Student: The target is an MmcQ/YjbR family DNA-binding protein from Tessaracoccus.

Target sequence: MPHAFDPHHPTLVRVRQLALALPGAAEKLVVGHPAFYTRKVFAYFGMSYKTGDTWTHNPVSVSVLLPDDERLALLEEARCFVPGYIGPAGFVGVLLDDATDWEEIGELLEESFRLTAGARLVAALDGRHRSS

Starting minibinder: SLYKETKKYLLENMSLVKQVLIEVKKKFPELPLPKVEGWNDEDMEVVIGALAYKYAKARAGEKDPFIDAFFKALEKADQ

In silico complex, binder last:
């Protein structure tokens, strides 16, 4: 199965740790890819994308939902892509490697969470930040 | 809009869409459609959104051989 992801990939484990730290977050498979959700999915791992006529399958990557202006700004960077399936919903993919700024990834995950989780869970997150 | 109308039609015909996807994907093994046979309604809603979007783009001139094949097969199956 050329489209299967590695459930033990160390980068997936790290994305999972960051995503599941958010209030009420859980994990499921959507179209065969790890998806992190509360009321709605706020992040996907390894979503495929197309460049020209060529697909890249299961890239080491995280895709997050962002406002259009932020998404479009990120898409100017070489590490960012329009993920298959979910791009029309407003997701942007970010390739991950040894140079990845994990504080930035955490911020992207949090921003996507804030757009999707609803007021109660956002307030719970804000309570955690104030007590820190 | 063409996107919204197409999406509504596909959502109303989800079982048929799934069957056509299973048939057509065999011709396009490079596409990221693994294990579509086991997809639930949420998986299908994600895919339907993408299909409707790509259909609208194809009608605006962004050619896609898979989209062409899928909608031709869907039209036949809906008869």
């Amino acid at each position: 199965m050329p489209h299967a992801f590695d459930p033990h990939h160390p980068t997936l484990v790290r994305v999972r740790q960051l995503a599941l730290a958010l209030p009420g977050a859980a994990e499921k498979l959507v179209v065969g890819h790890p998806a992190f959700y509360t009321r709605k999915v706020f992040a996907y791992f390894g979503m495929s994308y197309k460049t020209g006529d060529t697909w890249t399958h299961n890239p080491v990557s995280v895709s997050v939902l962002l406002p259009d202006d932020e998404r479009l700004a990120l898409l100017e960077e070489a590490r960012c892509f329009v993920p298959g399936y979910i791009g029309p919903a407003g997701f942007v993919g970010v390739l991950l490697d040894d140079a990845t700024d994990w504080e930035e990834i955490g911020e992207l995950l949090e921003e996507s969470f804030r757009l999707t989780a609803g007021a109660r869970l956002v307030a719970a997150l804000d309570g955690r930040h104030r007590s820190s | 809009s063409l996107y919204k109308e197409t999406k509504k039609y596909l959502l109303e015909n989800m079982s048929l869409v799934k069957q056509v996807l299973i048939e057509v994907k065999k011709k396009f093994p490079e596409l990221p459609l693994p294990k579509v046979e086991g997809w639930n309604d949420e998986d299908m809603e994600v895919v339907i959104g993408a299909l409707a979007y790509k259909y609208a783009k194809a009608r605006a001139g962004e050619k896609d051989p898979f989209i062409d094949a899928f909608f031709k097969a869907l039209e036949k199956a809906d008869q």

All structures and binding effects here, however plausible, are computed rather than measured.

The first step makes Pro29Glu, Pro32Asp and Tyr53Phe in the binder. Pro29 has no steady contact, while Tyr53 rests on target Pro88. Pro32 nestles among target Ser48, Trp55, His57 and Tyr85, with a backbone hydrogen bond to that tyrosine. Does this variant weaken or strengthen the association?

Tutor: It is predicted to weaken it. No reliable bound arrangement emerges. Putting a charge into Pro32's largely aromatic surroundings may be costly, but the three mutations cannot be separated.

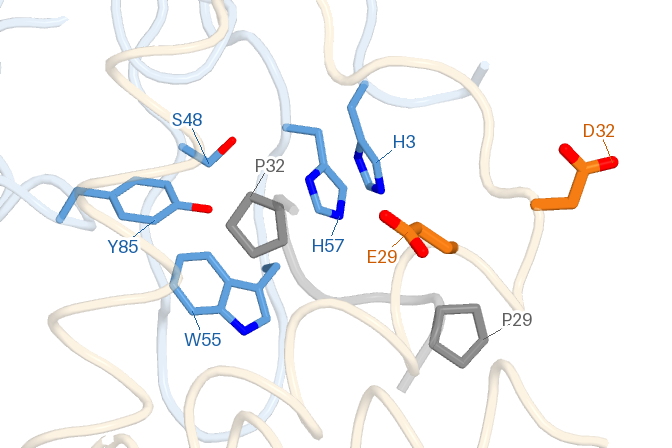
Pro32Asp and Pro29Glu overlaid on the earlier pose near target Trp55, His57 and Tyr85, with old side chains gray, new ones orange and target residues blue. Here and below, any dashes link polar atoms that lie close in one sampled model; the text counts only contacts that most of the models share.

Student: Binder Glu42 forms a salt bridge with target Lys28, Asp43 touches target Val31 and hydrogen-bonds to its backbone, and Val47 meets target Tyr85. With Glu42Gln, Asp43Met and Val47Ala, does the binder hold on as well as before?

Tutor: No, it likely holds on less well, and its placement becomes uncertain. Losing a charge, a hydrogen-bonding group and some nonpolar bulk could each contribute.

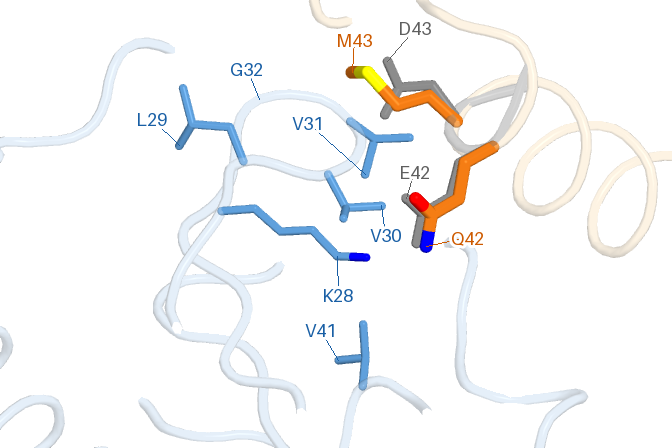
Glu42Gln and Asp43Met overlaid on the earlier pose near target Lys28 and Val31.

Student: Were the binder to carry only Tyr53Lys, replacing the ring against target Pro88, how would it fare?

Tutor: Likely worse than the parent sequence, with no dependable pose. Aromatic rings stack well on proline, and a flexible, charged lysine is probably a poor substitute.

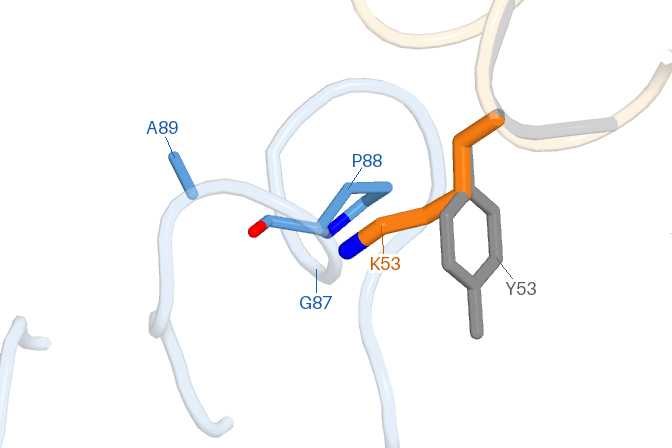
Tyr53Lys overlaid on the earlier pose near target Pro88.

Student: Next come Pro32Asp, Lys35Ile and Glu42Ala. Binder Lys35 has no steady partner, Pro32 sits by target Trp55 and Tyr85, and Glu42 pairs with target Lys28. Does the target get a stronger partner?

Tutor: No, a weaker one is predicted, and it cannot be placed with confidence. Two contacting side chains change together, so neither can take the blame alone.

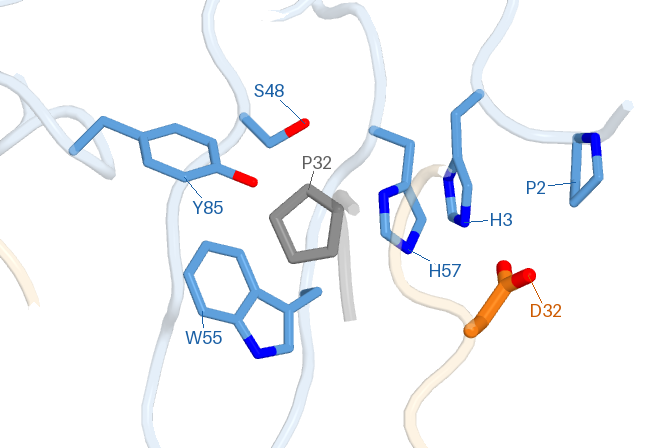
Pro32Asp overlaid on the earlier pose among target Ser48, Trp55, His57 and Tyr85.

Student: How would binding shift if that unengaged binder lysine changed alone, as Lys35Glu?

Tutor: It would probably strengthen, and this becomes the parent sequence. Glu35 has no steady contact either, and binder Leu33 leaves target Tyr85, so the contacts don't explain the gain.

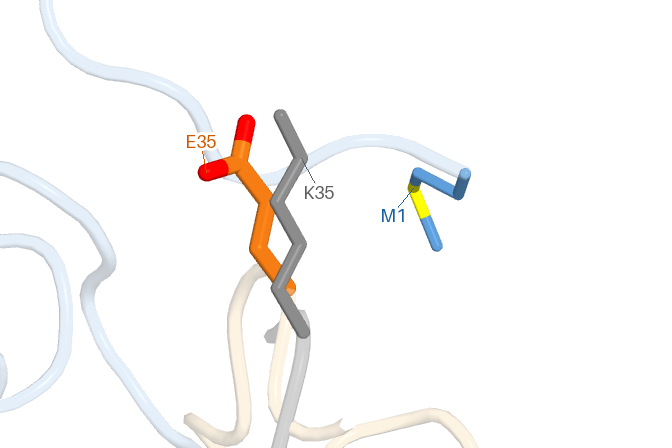
Lys35Glu with target Met1.

Student: Consider Pro32Met with Ala50Tyr. Binder Pro32 lies against target Ser48, Trp55 and His57 and hydrogen-bonds to target Tyr85, which binder Ala50 touches. Does the pair raise, lower or preserve binding?

Tutor: It lowers predicted binding. Met32 keeps only target His57, while Tyr50 stays on target Tyr85. Binder Val46 loses target Val31 and Tyr85, although binder Asp64 gains a salt bridge to target Lys50. Proline's rigid ring may be what shapes this loop to fit.

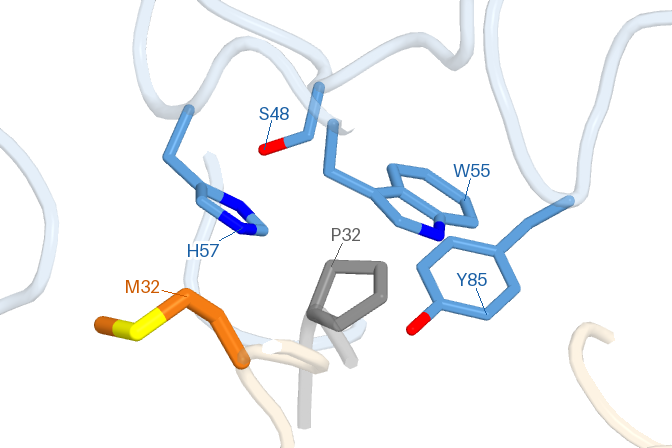
Pro32Met near target Ser48, Trp55, His57 and Tyr85.

Student: Met14, in the binder's second helix, makes no lasting target contact. Does Met14Pro weaken or strengthen the association?

Tutor: The prediction is that it weakens it. Pro14 also lacks a partner, and binder Leu33 returns to target Tyr85. Proline tends to disrupt helices, so the cost may lie in the fold.

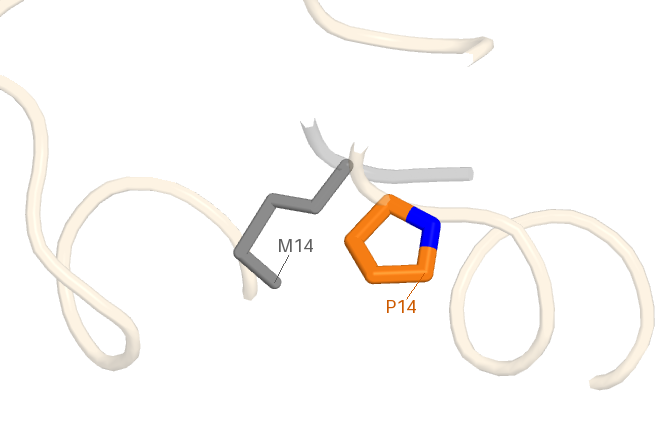
Met14Pro, with no target residue near enough to draw.

Student: Binder Leu31 leans on target Trp55, Pro34 only grazes target His3, Val31, Gly32 and His33, and Ala50 meets target Tyr85. With Leu31Glu, Pro34Glu and Ala50Tyr, does the binder hold on as well?

Tutor: Yes, and far better in the predictions, so all three enter the parent sequence. Glu31 touches and hydrogen-bonds to target Trp55 and, like binder Asp64, forms a salt bridge with target Lys50. Glu34 lies against target His3 with a hydrogen bond, and Tyr50 spans target Tyr85 and Pro88. Binder Glu30 adds a hydrogen bond to target His57, while binder Val46 leaves target Tyr85. New polar pairings and broader packing may share the credit. Since Ala50Tyr appears here too, its earlier setback probably reflects Pro32Met.

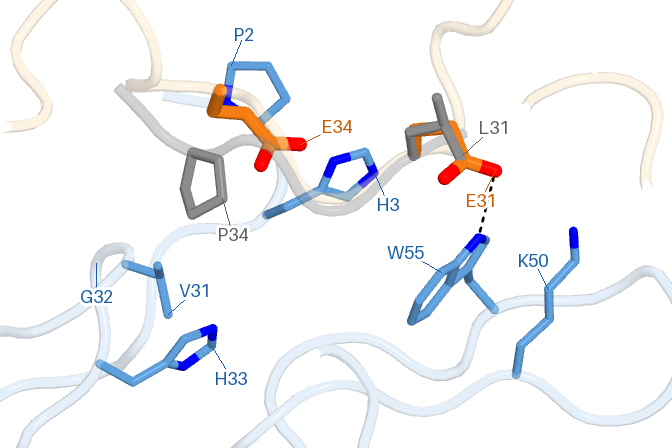
Leu31Glu and Pro34Glu near target His3, Lys50 and Trp55.

Student: Binder Glu42 both lies along target Lys28 and pairs with its charge. How would Glu42Asp fare against the parent sequence?

Tutor: Likely worse. The salt bridge survives, but the packing goes, and binder Val46 loses target Val31. Glutamate's extra length seems to matter alongside its charge.

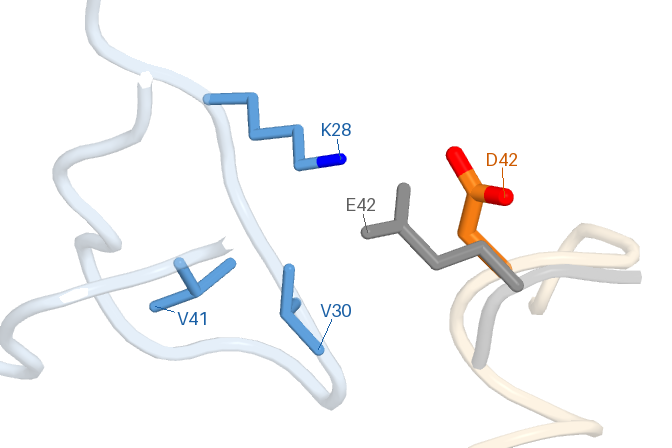
Glu42Asp near target Lys28, Val30 and Val41.

Student: Binder Glu30 hydrogen-bonds to target His57, and Glu31 engages target Lys50 and Trp55. Do Glu30Asp and Glu31Val give the target a stronger partner?

Tutor: Yes, a stronger one is expected, and both are kept. Asp30 retains the His57 bonds, settles against target Trp55 and hydrogen-bonds to its backbone. Binder Val31 only brushes the target. Binder Trp39 and Val46 gain contact with target Tyr85, though binder Lys54 nears the like-charged target Lys50. The shorter acid's fit may outweigh the lost Glu31 contacts, but this step doesn't isolate it.

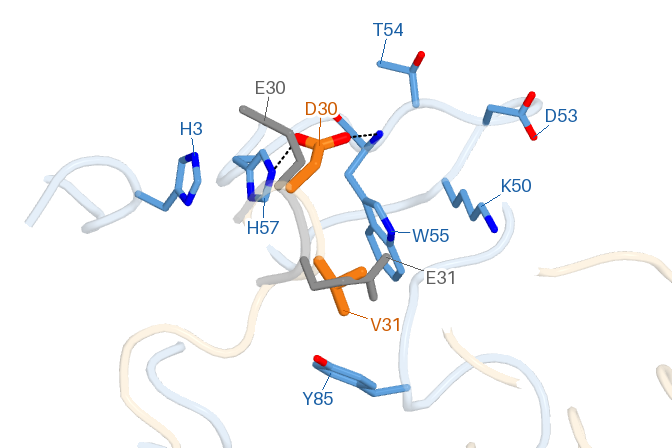
Glu30Asp and Glu31Val near target Lys50, Trp55 and His57.

Student: Binder Glu34 bonds to target His3, Asp43 to the backbone of target Val31, and Tyr50 now covers target Trp55, Tyr85 and Pro88. How would binding shift with Glu34Gly, Asp43His and Tyr50Leu?

Tutor: It would likely weaken greatly. No trustworthy pose remains, perhaps because three separate footholds are disturbed at once.

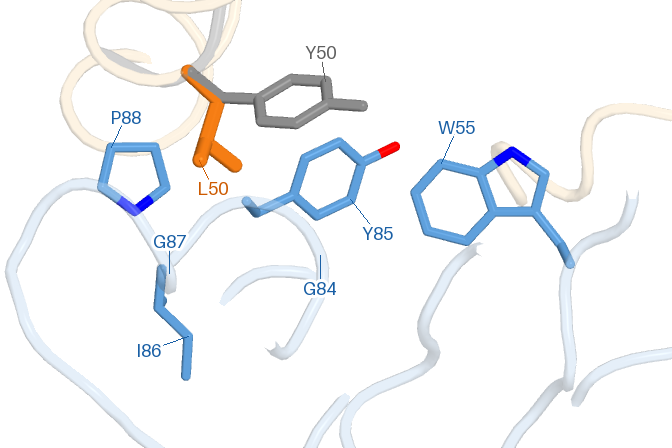
Tyr50Leu overlaid on the earlier pose near target Trp55, Tyr85 and Pro88.

Student: Consider Asp30Glu, Glu34Pro and Tyr50Asp. Binder Asp30 holds target Trp55 and His57, Glu34 holds target His3, and Tyr50 covers that same patch of rings. Is binding raised, lowered or preserved?

Tutor: Lowered, as modelled. Glu30 keeps only its backbone bond to His57, Pro34 skims target Val31 and Gly32, and Asp50 reaches only target Tyr85. Binder Trp39 and Val46 leave that tyrosine, with Val46 regaining target Val31. Lost hydrogen bonds and reduced ring packing are both plausible causes.

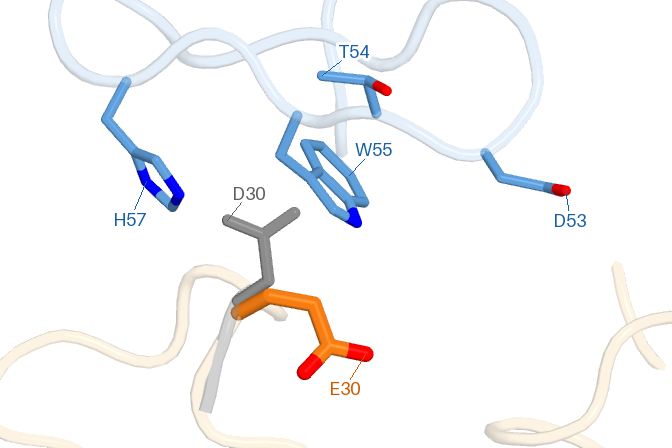
Asp30Glu near target Trp55 and His57.

Student: Binder Val31 makes only glancing contact with target Trp55, His57 and Tyr85. Does Val31Trp weaken or strengthen the association?

Tutor: Probably neither, so valine stays. Trp31 rests on target Trp55, binder Tyr50 adds target Gly84, and binder Lys54 moves away from target Lys50, but binder Trp39 loses target Tyr85. These changes may roughly cancel.

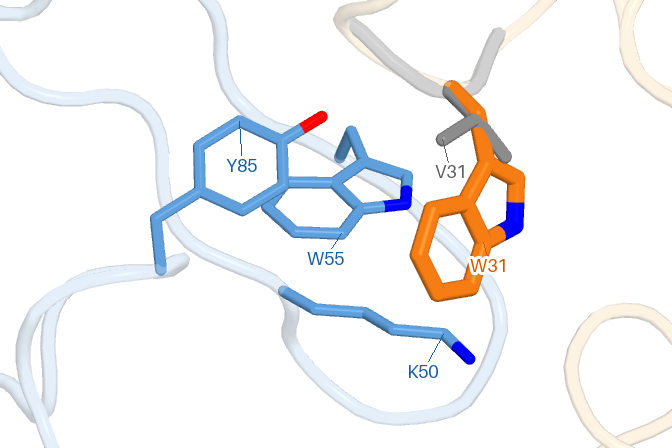
Val31Trp near target Lys50, Trp55 and Tyr85.

Student: Binder Glu42 pairs with target Lys28, and Val47 sits against target Tyr85. Does the variant with Glu42Asp and Val47Tyr hold on as well as before?

Tutor: No, it is predicted to hold on far less well. Asp42 hardly reaches Lys28. Tyr47 touches target Tyr85, but binder Trp39 and Val46 lose it, and binder Tyr50 loses target Pro88. Glu42Asp is already unfavorable alone, and the bulky ring may add to that by crowding its neighbors away.

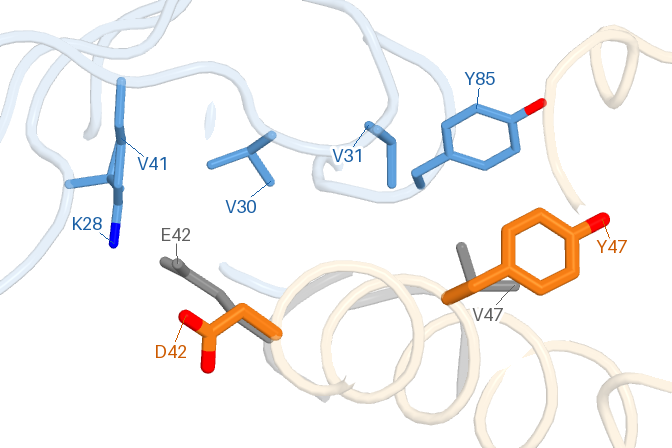
Glu42Asp and Val47Tyr near target Lys28, Val31 and Tyr85.

Student: How would the binder fare with just Asp30Glu and Tyr50Asp, replacing the acid at target Trp55 and His57 and the ring over target Trp55, Tyr85 and Pro88?

Tutor: Likely worse than the parent sequence. Glu30 again keeps only its backbone bond, and Asp50 only target Tyr85. Binder Trp39 leaves that tyrosine, and binder Lys54 and Asp64 both part from target Lys50. The pair appears costly even with binder Glu34 intact.

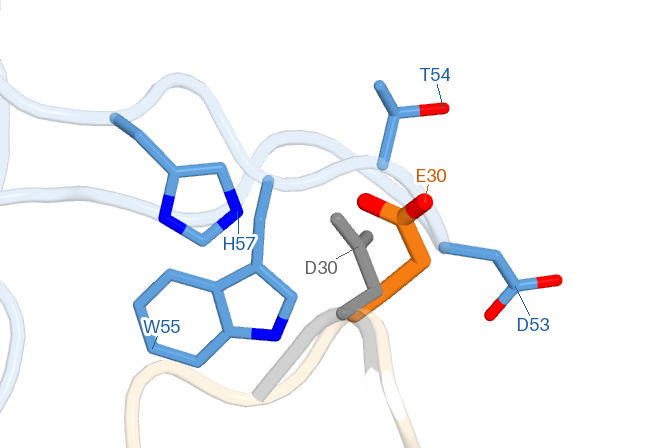
Asp30Glu beside target Thr54, Trp55 and His57.

Student: Binder Glu34 touches and hydrogen-bonds to target His3. Does Glu34Asp give the target a stronger partner?

Tutor: No, a roughly equivalent one is predicted, so glutamate stays. Asp34 makes the same contacts, suggesting that either acid can reach.

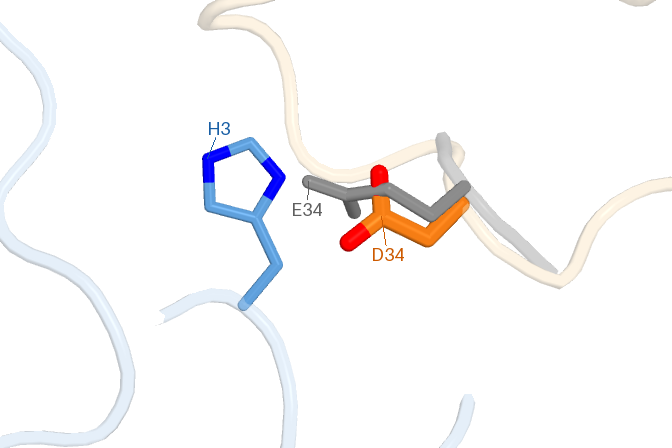
Glu34Asp beside target His3.

Student: Which design comes out best overall?

Tutor: The one carrying Glu30Asp, Leu31Val, Pro34Glu, Lys35Glu and Ala50Tyr. It is predicted to bind far better than the start, with a confidently modelled interface.

Final sequence: SLYKETKKYLLENMSLVKQVLIEVKKKFPDVPLEEVEGWNDEDMEVVIGYLAYKYAKARAGEKDPFIDAFFKALEKADQ

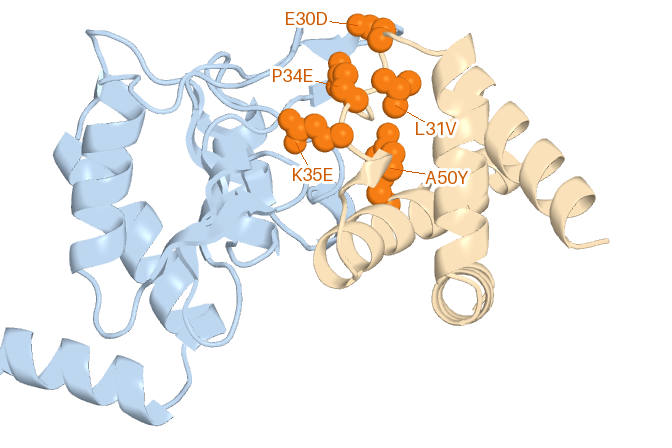
The final complex, with the target pale blue, the binder pale orange and side chains that differ from the start as orange spheres.

Student: What does this target want from a binder?

Tutor: The predictions favor nonpolar and aromatic packing around target Trp55, Tyr85 and Pro88. The binder supplies it through rigid Pro32, Trp39, compact Val46 and Val47, and the rings of Tyr50 and Tyr53.

Around that core they favor acids of suitable length on the binder: short Asp30 for target Trp55 and His57, longer Glu42 for target Lys28, and either acid at 34 for target His3. Binder Asp43 bonds to the backbone of target Val31, and Asp64 pairs with target Lys50. Binder position 31 tolerates valine or tryptophan, and 35 prefers glutamate to lysine for unclear reasons.

They argue against shortening binder Glu42, putting lysine at 53 or placing proline at helical position 14. Replacing Pro32 or Asp43, enlarging Val47 and removing the Tyr50 ring also look unfavorable, though that evidence comes only from combined mutations.